# Designing an antibody Fv against a bacterial glutaredoxin

The binder covers a surface of glutaredoxin made up of the Cys-Pro-Tyr stretch of its active-site motif, the neighboring loops and parts of the surrounding helices. The binder is an antibody Fv, with a heavy (VH) and a light (VL) variable domain.

Target sequence: MAEVIIYRTQYCPYCDMAKRLFREMEVPFEEIDITHDPEARAELIQRTGGKRTVPQIFINGTSVGGFTDVQALRRSGELDTMLATQ

Starting design: VH: EVQLVESGGGLVQPGGSLRLSCAASGFTLSDYTIHWVRQAPGKGLEWVAYIIPAVSHTYYADSVKGRFTISADTSKNTAYLQMNSLRAEDTAVYYCAREIKSDPGTYLLDRALDYWGQGTLVTVSS VL: DIQMTQSPSSLSASVGDRVTITCRASQSISDELAWYQQKPGKAPKLLIYSASTLQSGVPSRFSGSRSGTDFTLTISSLQPEDFATYYCQQSYDGKLTFGQGTKVEIK

In silico complex, binder last:
Amino acid sequence: MAEVIIYRTQYCPYCDMAKRLFREMEVPFEEIDITHDPEARAELIQRTGGKRTVPQIFINGTSVGGFTDVQALRRSGELDTMLATQ
Amino acid sequence: EVQLVESGGGLVQPGGSLRLSCAASGFTLSDYTIHWVRQAPGKGLEWVAYIIPAVSHTYYADSVKGRFTISADTSKNTAYLQMNSLRAEDTAVYYCAREIKSDPGTYLLDRALDYWGQGTLVTVSS
Amino acid sequence: DIQMTQSPSSLSASVGDRVTITCRASQSISDELAWYQQKPGKAPKLLIYSASTLQSGVPSRFSGSRSGTDFTLTISSLQPEDFATYYCQQSYDGKLTFGQGTKVEIK
């Protein structure tokens, strides 16, 4: 199975929508709650090349962006391809 | 055009109550976090509370916990601040403000406030 | 709780001067600091967020920087319309905390 990691904050509707998308696809994912975690916030910024937004989604270590980016990858079929690569 | 318009301020006795309204236009309220910030006459800015209408999450400054309630009616595109047990130190201009948002489908980590209303004056005096 | 200390409390400067306002956080807040301008009788206006990102429509003479827990707002060439009080604001701990303000007076 592909590794899916979602950086998120508490009470973030787009974060919840991203989680729901992967749940509907029956894809397991790990959440990293950065709300009160300065080390995780720094990690997010570094891994995304400076982005300061949530959600930030990684698939097999590749930054794919936020909810709308993942949604676009799903519409194009590219998301399924990425998730099939292990 | 993004606008926030506060109303409901006025003169009230200590221990009294007021309800403030924040009517939003030019954006959908439930897409943003909405804040109340107050400013006592001649003083600085003090954050009061926020609401995330999409998930009905609220958070309050310690100075107002248990006395103030922030709420939203998304069908009216309006946020509210119910103020109970008012004290003289609650005298201030009350602003509502919108939390900044950068990209579609994301939230910025900052809670910076990009649009503010004109404010409404609340005076608590015996 | 995170405290934000601004300095100076007030200053007077001439048109064309470089003006620097400092805000110090009582602990690390990363880059989660905003700057606001407030003119008398008006609501605050966002100038800078994320320590150094200029809000759309704000003149390029305004800039922000960070060194550790010290944050600086700079006005490179002060203009008559920059007469205002300036506030910093942190949001790192989920609460919003404003500095006490810096009043900028034009000589």

Numbering is sequential along each chain and follows no antibody scheme. Binder residues are marked VH or VL, and unmarked residues belong to the target. All structures, and all verdicts on whether binding rises, falls or holds, are computed rather than measured. Each mutant is made from and compared with the parent, the best design up to that point.

1. Problem: VH Y107, in CDR-H3, rests against C12, P13 and Y14 and shares a backbone hydrogen bond with V54. What follows from Y to H at position 107? Solution: Predicted binding is greatly improved, and this mutant becomes the parent. Histidine keeps the V54 bond, contacts C12 and V54, and adds a hydrogen bond to the Y11 backbone. VH V55 gains Y14 and M17, while VH H57 shifts from Y11 to P13. A smaller ring with polar nitrogens probably fits better among the backbone groups here.

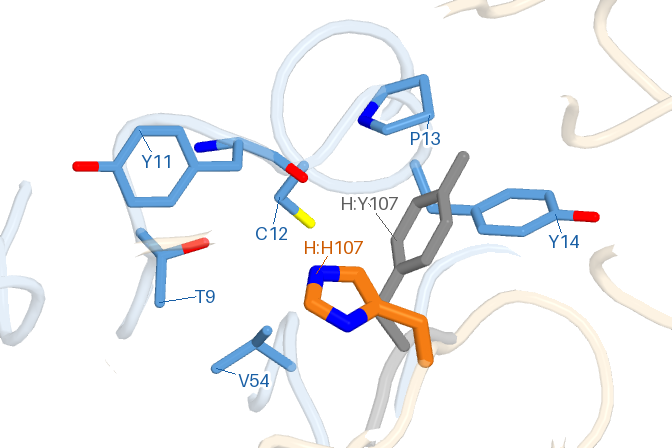
Y to H at VH position 107, with the old side chain gray, the new one orange, and target residues including Y11, C12, P13, Y14 and V54 blue. Throughout, dashed lines are the polar contacts of just the one model drawn; the discussion ignores those that don't recur across predictions.

2. Problem: VH Y50, in CDR-H2, only grazes Y11. How does Y to Q at position 50 fare? Solution: The replacement is computed to be favorable and is carried forward. Glutamine makes no lasting target contact, but VH H107 trades its packing against V54 for P13 and Y14 and gains a hydrogen bond to the Y14 backbone. The benefit may be indirect, with removal of a bulky ring letting CDR-H3 settle differently.

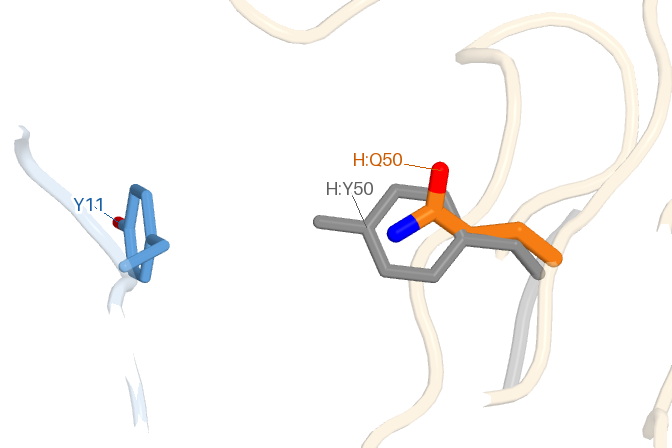
Y to Q at VH position 50, shown with target Y11.

3. Problem: VL S30, in CDR-L1, lightly brushes R52. What is the effect of S to D at position 30? Solution: Predicted binding is reduced, so the parent stays. Aspartate makes only marginal contact with R41 and R52, while R52 loses its salt bridge to VL D31 and its contact with VH D110. The added acid seems to disturb an existing charge pair without forming its own.

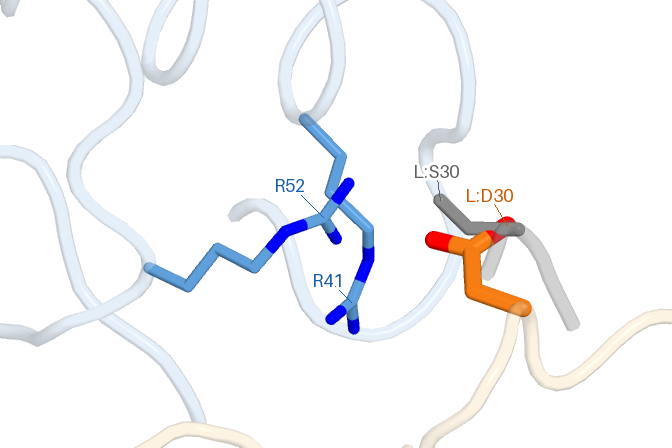
S to D at VL position 30, shown with target R41 and R52.

4. Problem: VH S102, in CDR-H3, has a glancing contact with T53. What does S to Q at position 102 do? Solution: It is predicted to be strongly deleterious and is dropped. Glutamine lies against T53, but VH V55 loses P13, VH D110 loses R52, and VL Y92 loses its backbone hydrogen bond to R41. The longer side chain may win its contact by displacing others.

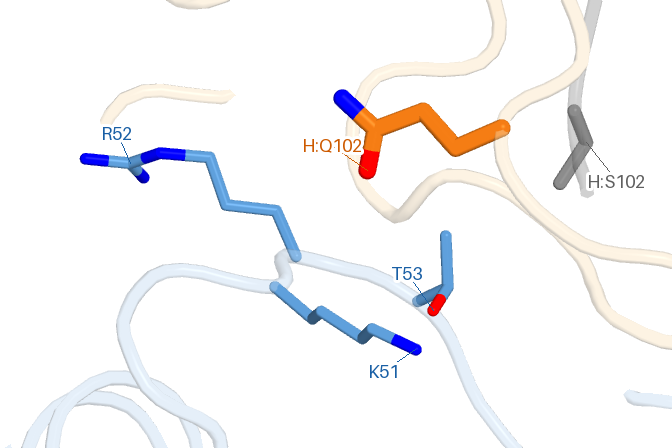
S to Q at VH position 102, shown with target K51, R52 and T53.

5. Problem: VH G105, in CDR-H3, forms a backbone-to-backbone hydrogen bond with F67. What happens with G to D at position 105? Solution: The replacement is computed to be highly unfavorable, and the parent is retained. The complex cannot be modelled reliably, so there are no contacts to interpret. Possibly this close approach leaves no room for a side chain, or needs backbone angles that glycine adopts most easily.

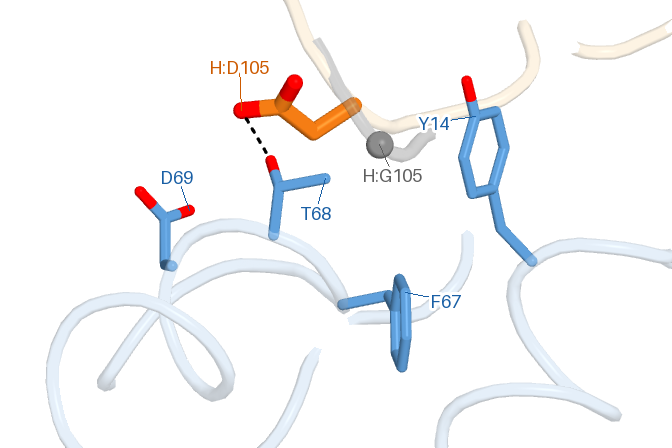
G to D at VH position 105, shown with target Y14, F67, T68 and D69.

6. Problem: VL S28, in CDR-L1, just reaches P38. How does S to E at position 28 compare? Solution: Predicted binding is reduced, and the mutant is set aside. Glutamate leans on P38 and VL Y92 gains a hydrogen bond to R41, but VH D110 loses R52. Proline offers a carboxylate no charge partner, which may explain the cost.

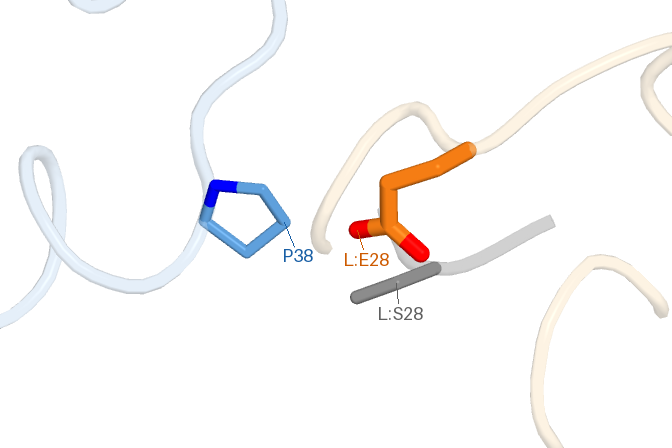
S to E at VL position 28, shown with target P38.

7. Problem: VH H107 contacts C12, P13 and Y14 and hydrogen-bonds to the backbones of Y14 and V54. What follows from H to R at position 107? Solution: Predicted binding is sharply reduced, so histidine stays. Arginine keeps the V54 bond, touches C12 and V54, and hydrogen-bonds to T9, but gives up P13 and Y14. It is probably too long to sit where the compact ring does.

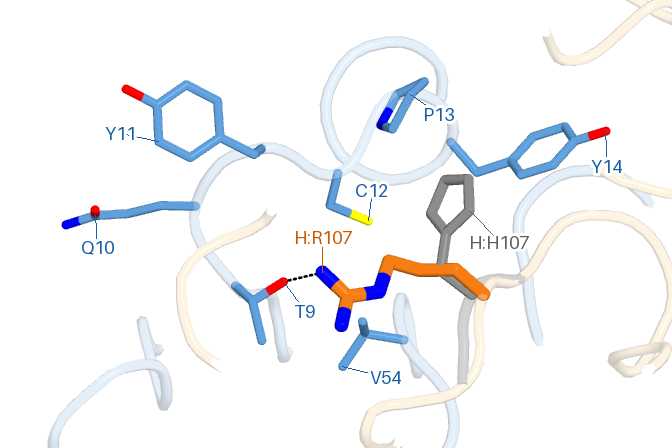
H to R at VH position 107, shown with target residues including T9, C12, P13, Y14 and V54.

8. Problem: VH L108, in CDR-H3, lies against T53. What is the effect of L to R at position 108? Solution: The replacement is predicted to be roughly neutral and is not kept. Arginine only skims R52 and T53. VL Y92 gains a backbone hydrogen bond to Y11 while VH H107 loses its bond to Y14, changes that may offset each other.

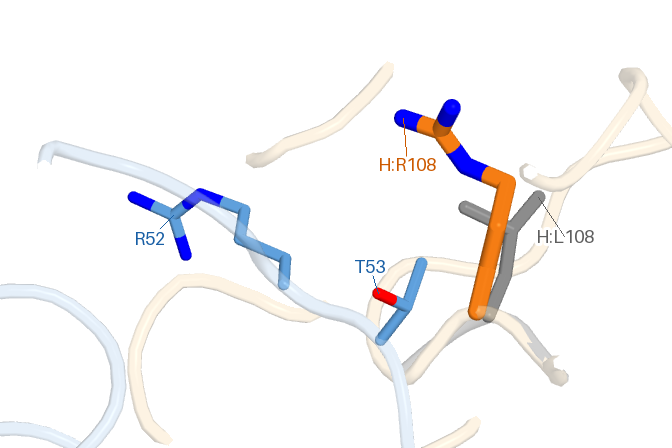
L to R at VH position 108, shown with target R52 and T53.

9. Problem: VH H107 still sits against C12, P13 and Y14, bonded to the Y14 and V54 backbones. How does H to W at position 107 fare? Solution: It is computed to be strongly unfavorable, and the parent stands. Tryptophan retains C12, P13 and the V54 bond but loses Y14. Together with tyrosine and arginine, it suggests that larger side chains cannot match histidine's fit and hydrogen-bond geometry.

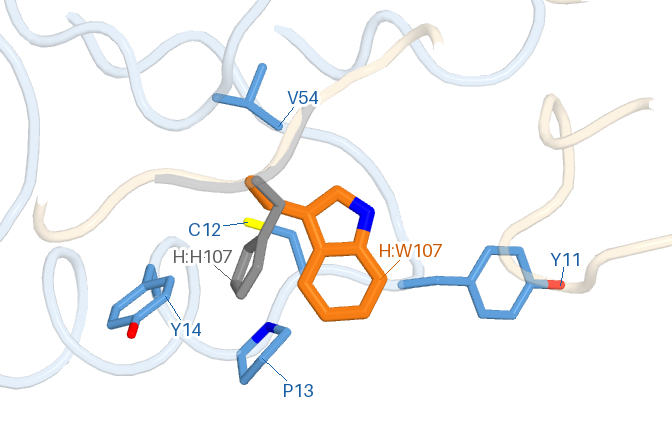
H to W at VH position 107, shown with target Y11, C12, P13, Y14 and V54.

10. Problem: VH L108 contacts T53 in the parent. What does L to N at position 108 do? Solution: Predicted binding is improved, making this mutant the new parent. Asparagine hardly engages R52 or T53, but VH T106 gains P55 and VL S50 gains R52, which VH D110 releases. Since arginine also gives up close T53 contact at no predicted cost, that contact looks dispensable. A short polar residue may additionally help its neighbors settle.

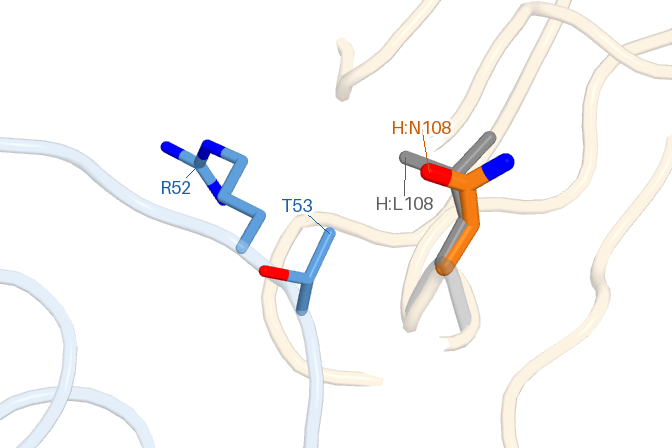
L to N at VH position 108, shown with target R52 and T53.

11. Problem: The backbone of VH G105 now hydrogen-bonds to both F67 and T68. What happens with G to L at position 105? Solution: The replacement is predicted to be highly deleterious, so glycine remains. Leucine presses against Y14, F67 and T68, but both hydrogen bonds disappear, as does the one from VH P104 to T68. As with aspartate, a side chain likely prevents the close backbone approach.

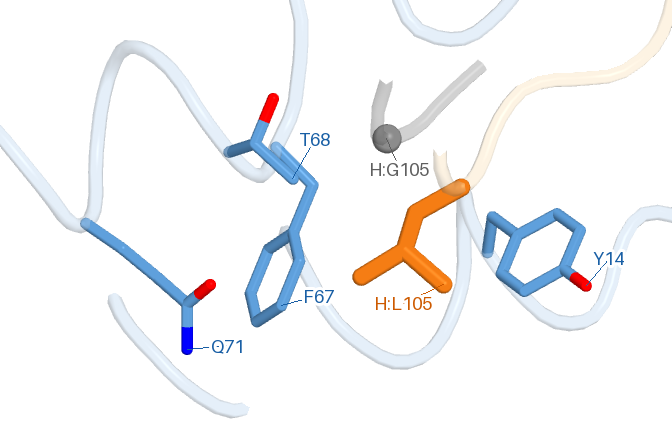
G to L at VH position 105, shown with target Y14, F67, T68 and Q71.

12. Problem: VH H57, in CDR-H2, rests on P13. How does H to F at position 57 compare? Solution: Predicted binding is essentially unchanged, and the parent is kept. Phenylalanine covers Y11 as well as P13, and VL Y92 gains contacts with T35 and D37, while VH T106 loses P55. Either ring appears adequate against the proline.

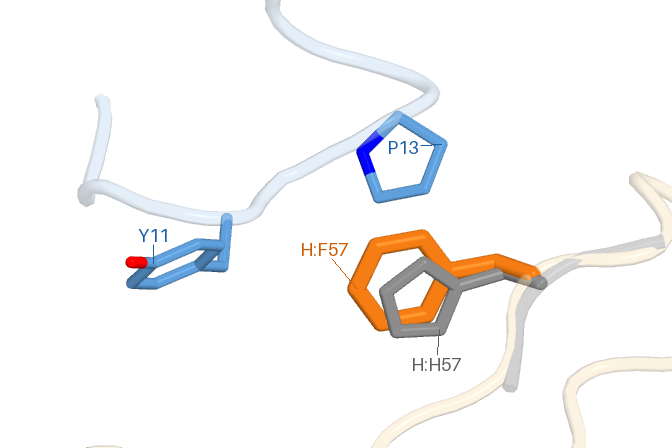
H to F at VH position 57, shown with target Y11 and P13.

13. Problem: VH T106, in CDR-H3, nestles against T53, V54 and P55. What follows from T to D at position 106? Solution: Predicted binding is greatly reduced, and the mutant is discarded. Aspartate touches and hydrogen-bonds to T53 but leaves V54 and P55. The bonds from VH G105 to F67 and from VH H107 to Y14 also break. A charged group lacking threonine's methyl probably suits this largely nonpolar patch poorly and unsettles both neighbors.

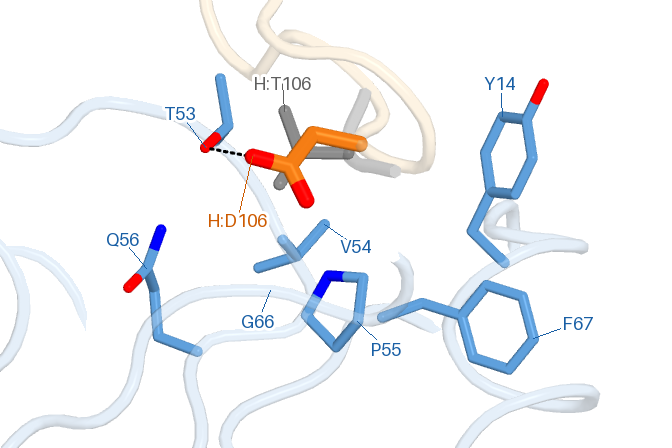
T to D at VH position 106, shown with target residues including Y14, T53, V54, P55 and F67.

14. Problem: VH Y59, in CDR-H2, has no persistent contact with the target. What is the effect of Y to L at position 59? Solution: It is predicted to be about neutral and is not carried forward. Leucine likewise makes no stable contact, and VH T106 loses P55. This position seems to contribute little to the interface.

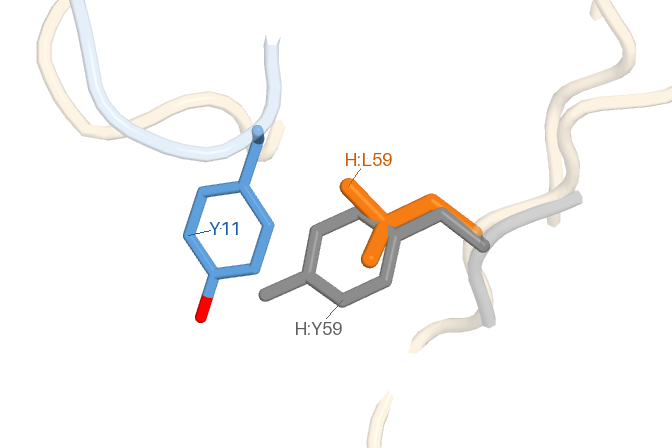
Y to L at VH position 59, shown with target Y11.

15. Problem: VL S50, in CDR-L2, lies against R52. What does S to T at position 50 do? Solution: Predicted binding stays about the same, so serine is retained. Threonine preserves the R52 contact, although VH T106 again loses P55. The two small hydroxyl side chains appear interchangeable here.

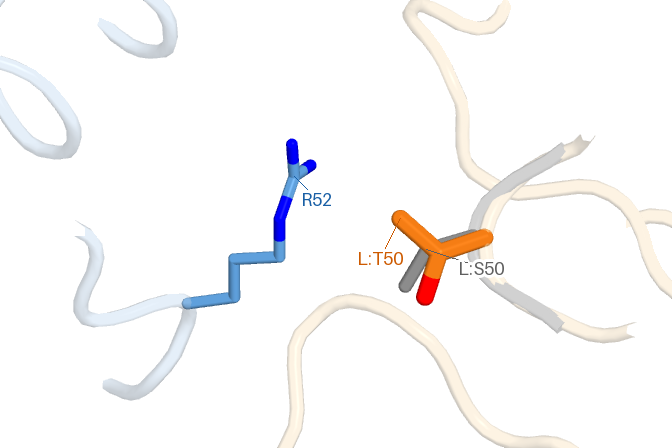
S to T at VL position 50, shown with target R52.

16. Problem: In the current parent, VL S30 grazes R41. How does S to K at position 30 fare? Solution: The replacement is computed to be unfavorable and is not adopted. Lysine reaches P38 and VH D110 gains a salt bridge with R52, but VH T106 loses P55 and VL S50 loses R52. With aspartate also predicted to be deleterious, this position may prefer a small, uncharged residue.

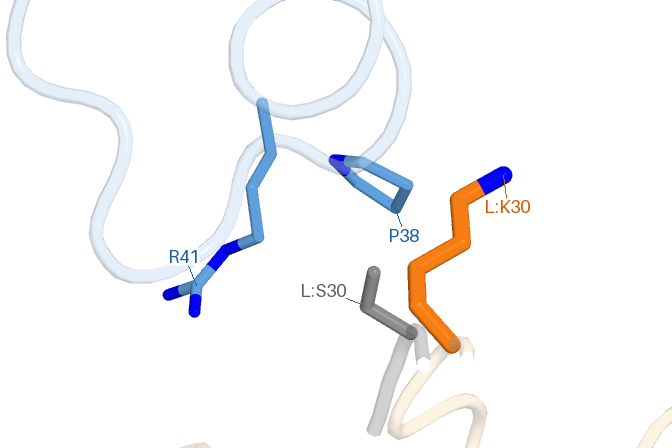
S to K at VL position 30, shown with target P38 and R41.

The best design overall is mutant 10, which carries three VH replacements: Y to Q at position 50, Y to H at position 107 and L to N at position 108. Its predicted binding is greatly improved over the start, and its interface is modelled with confidence.

Final design: VH: EVQLVESGGGLVQPGGSLRLSCAASGFTLSDYTIHWVRQAPGKGLEWVAQIIPAVSHTYYADSVKGRFTISADTSKNTAYLQMNSLRAEDTAVYYCAREIKSDPGTHNLDRALDYWGQGTLVTVSS VL: DIQMTQSPSSLSASVGDRVTITCRASQSISDELAWYQQKPGKAPKLLIYSASTLQSGVPSRFSGSRSGTDFTLTISSLQPEDFATYYCQQSYDGKLTFGQGTKVEIK

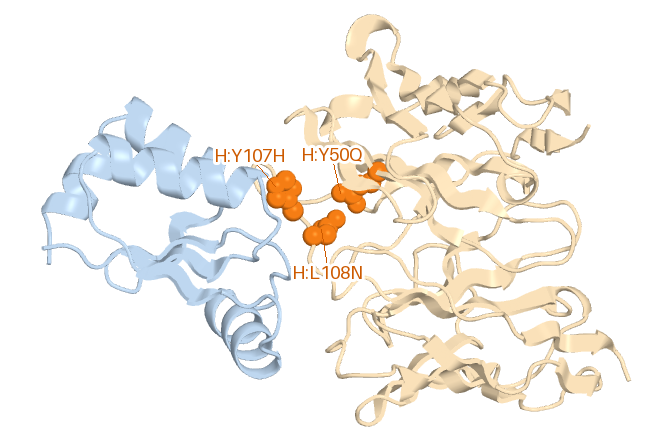
The whole final complex, with the target pale blue, the binder pale orange and the side chains that differ from the start as orange spheres.

The predictions favor a CDR-H3 that grips this target through backbone hydrogen bonds: VH P104 to T68, VH G105 to F67 and T68, VH H107 to V54, and VH L109 to R52. Among the residues tried, they prefer glycine at VH 105, threonine at VH 106 against T53, V54 and P55, and histidine at VH 107 against C12, P13 and Y14. Glutamine at VH 50 and asparagine at VH 108 are also favored, apparently for indirect reasons.

Around this core, VH V55 and a ring at VH 57 cover P13, and serine or threonine at VL 50 meets R52. The modelled interface also pairs VH D103 with K51, VL D31 with R52 and VL E32 with R41, sets VH L109 against I34 and V54, and places VL Y92 against H36 and R41. These last five binder residues, like VH V55 and VH P104, are untested by replacement.

The predictions argue against adding a side chain at VH 105, an acid at VH 106, more bulk at VH 102 or VH 107, glutamate at VL 28, or either charge at VL 30. Above all, they disfavor new side-chain contacts that come at the expense of the backbone hydrogen bonds made by CDR-H3.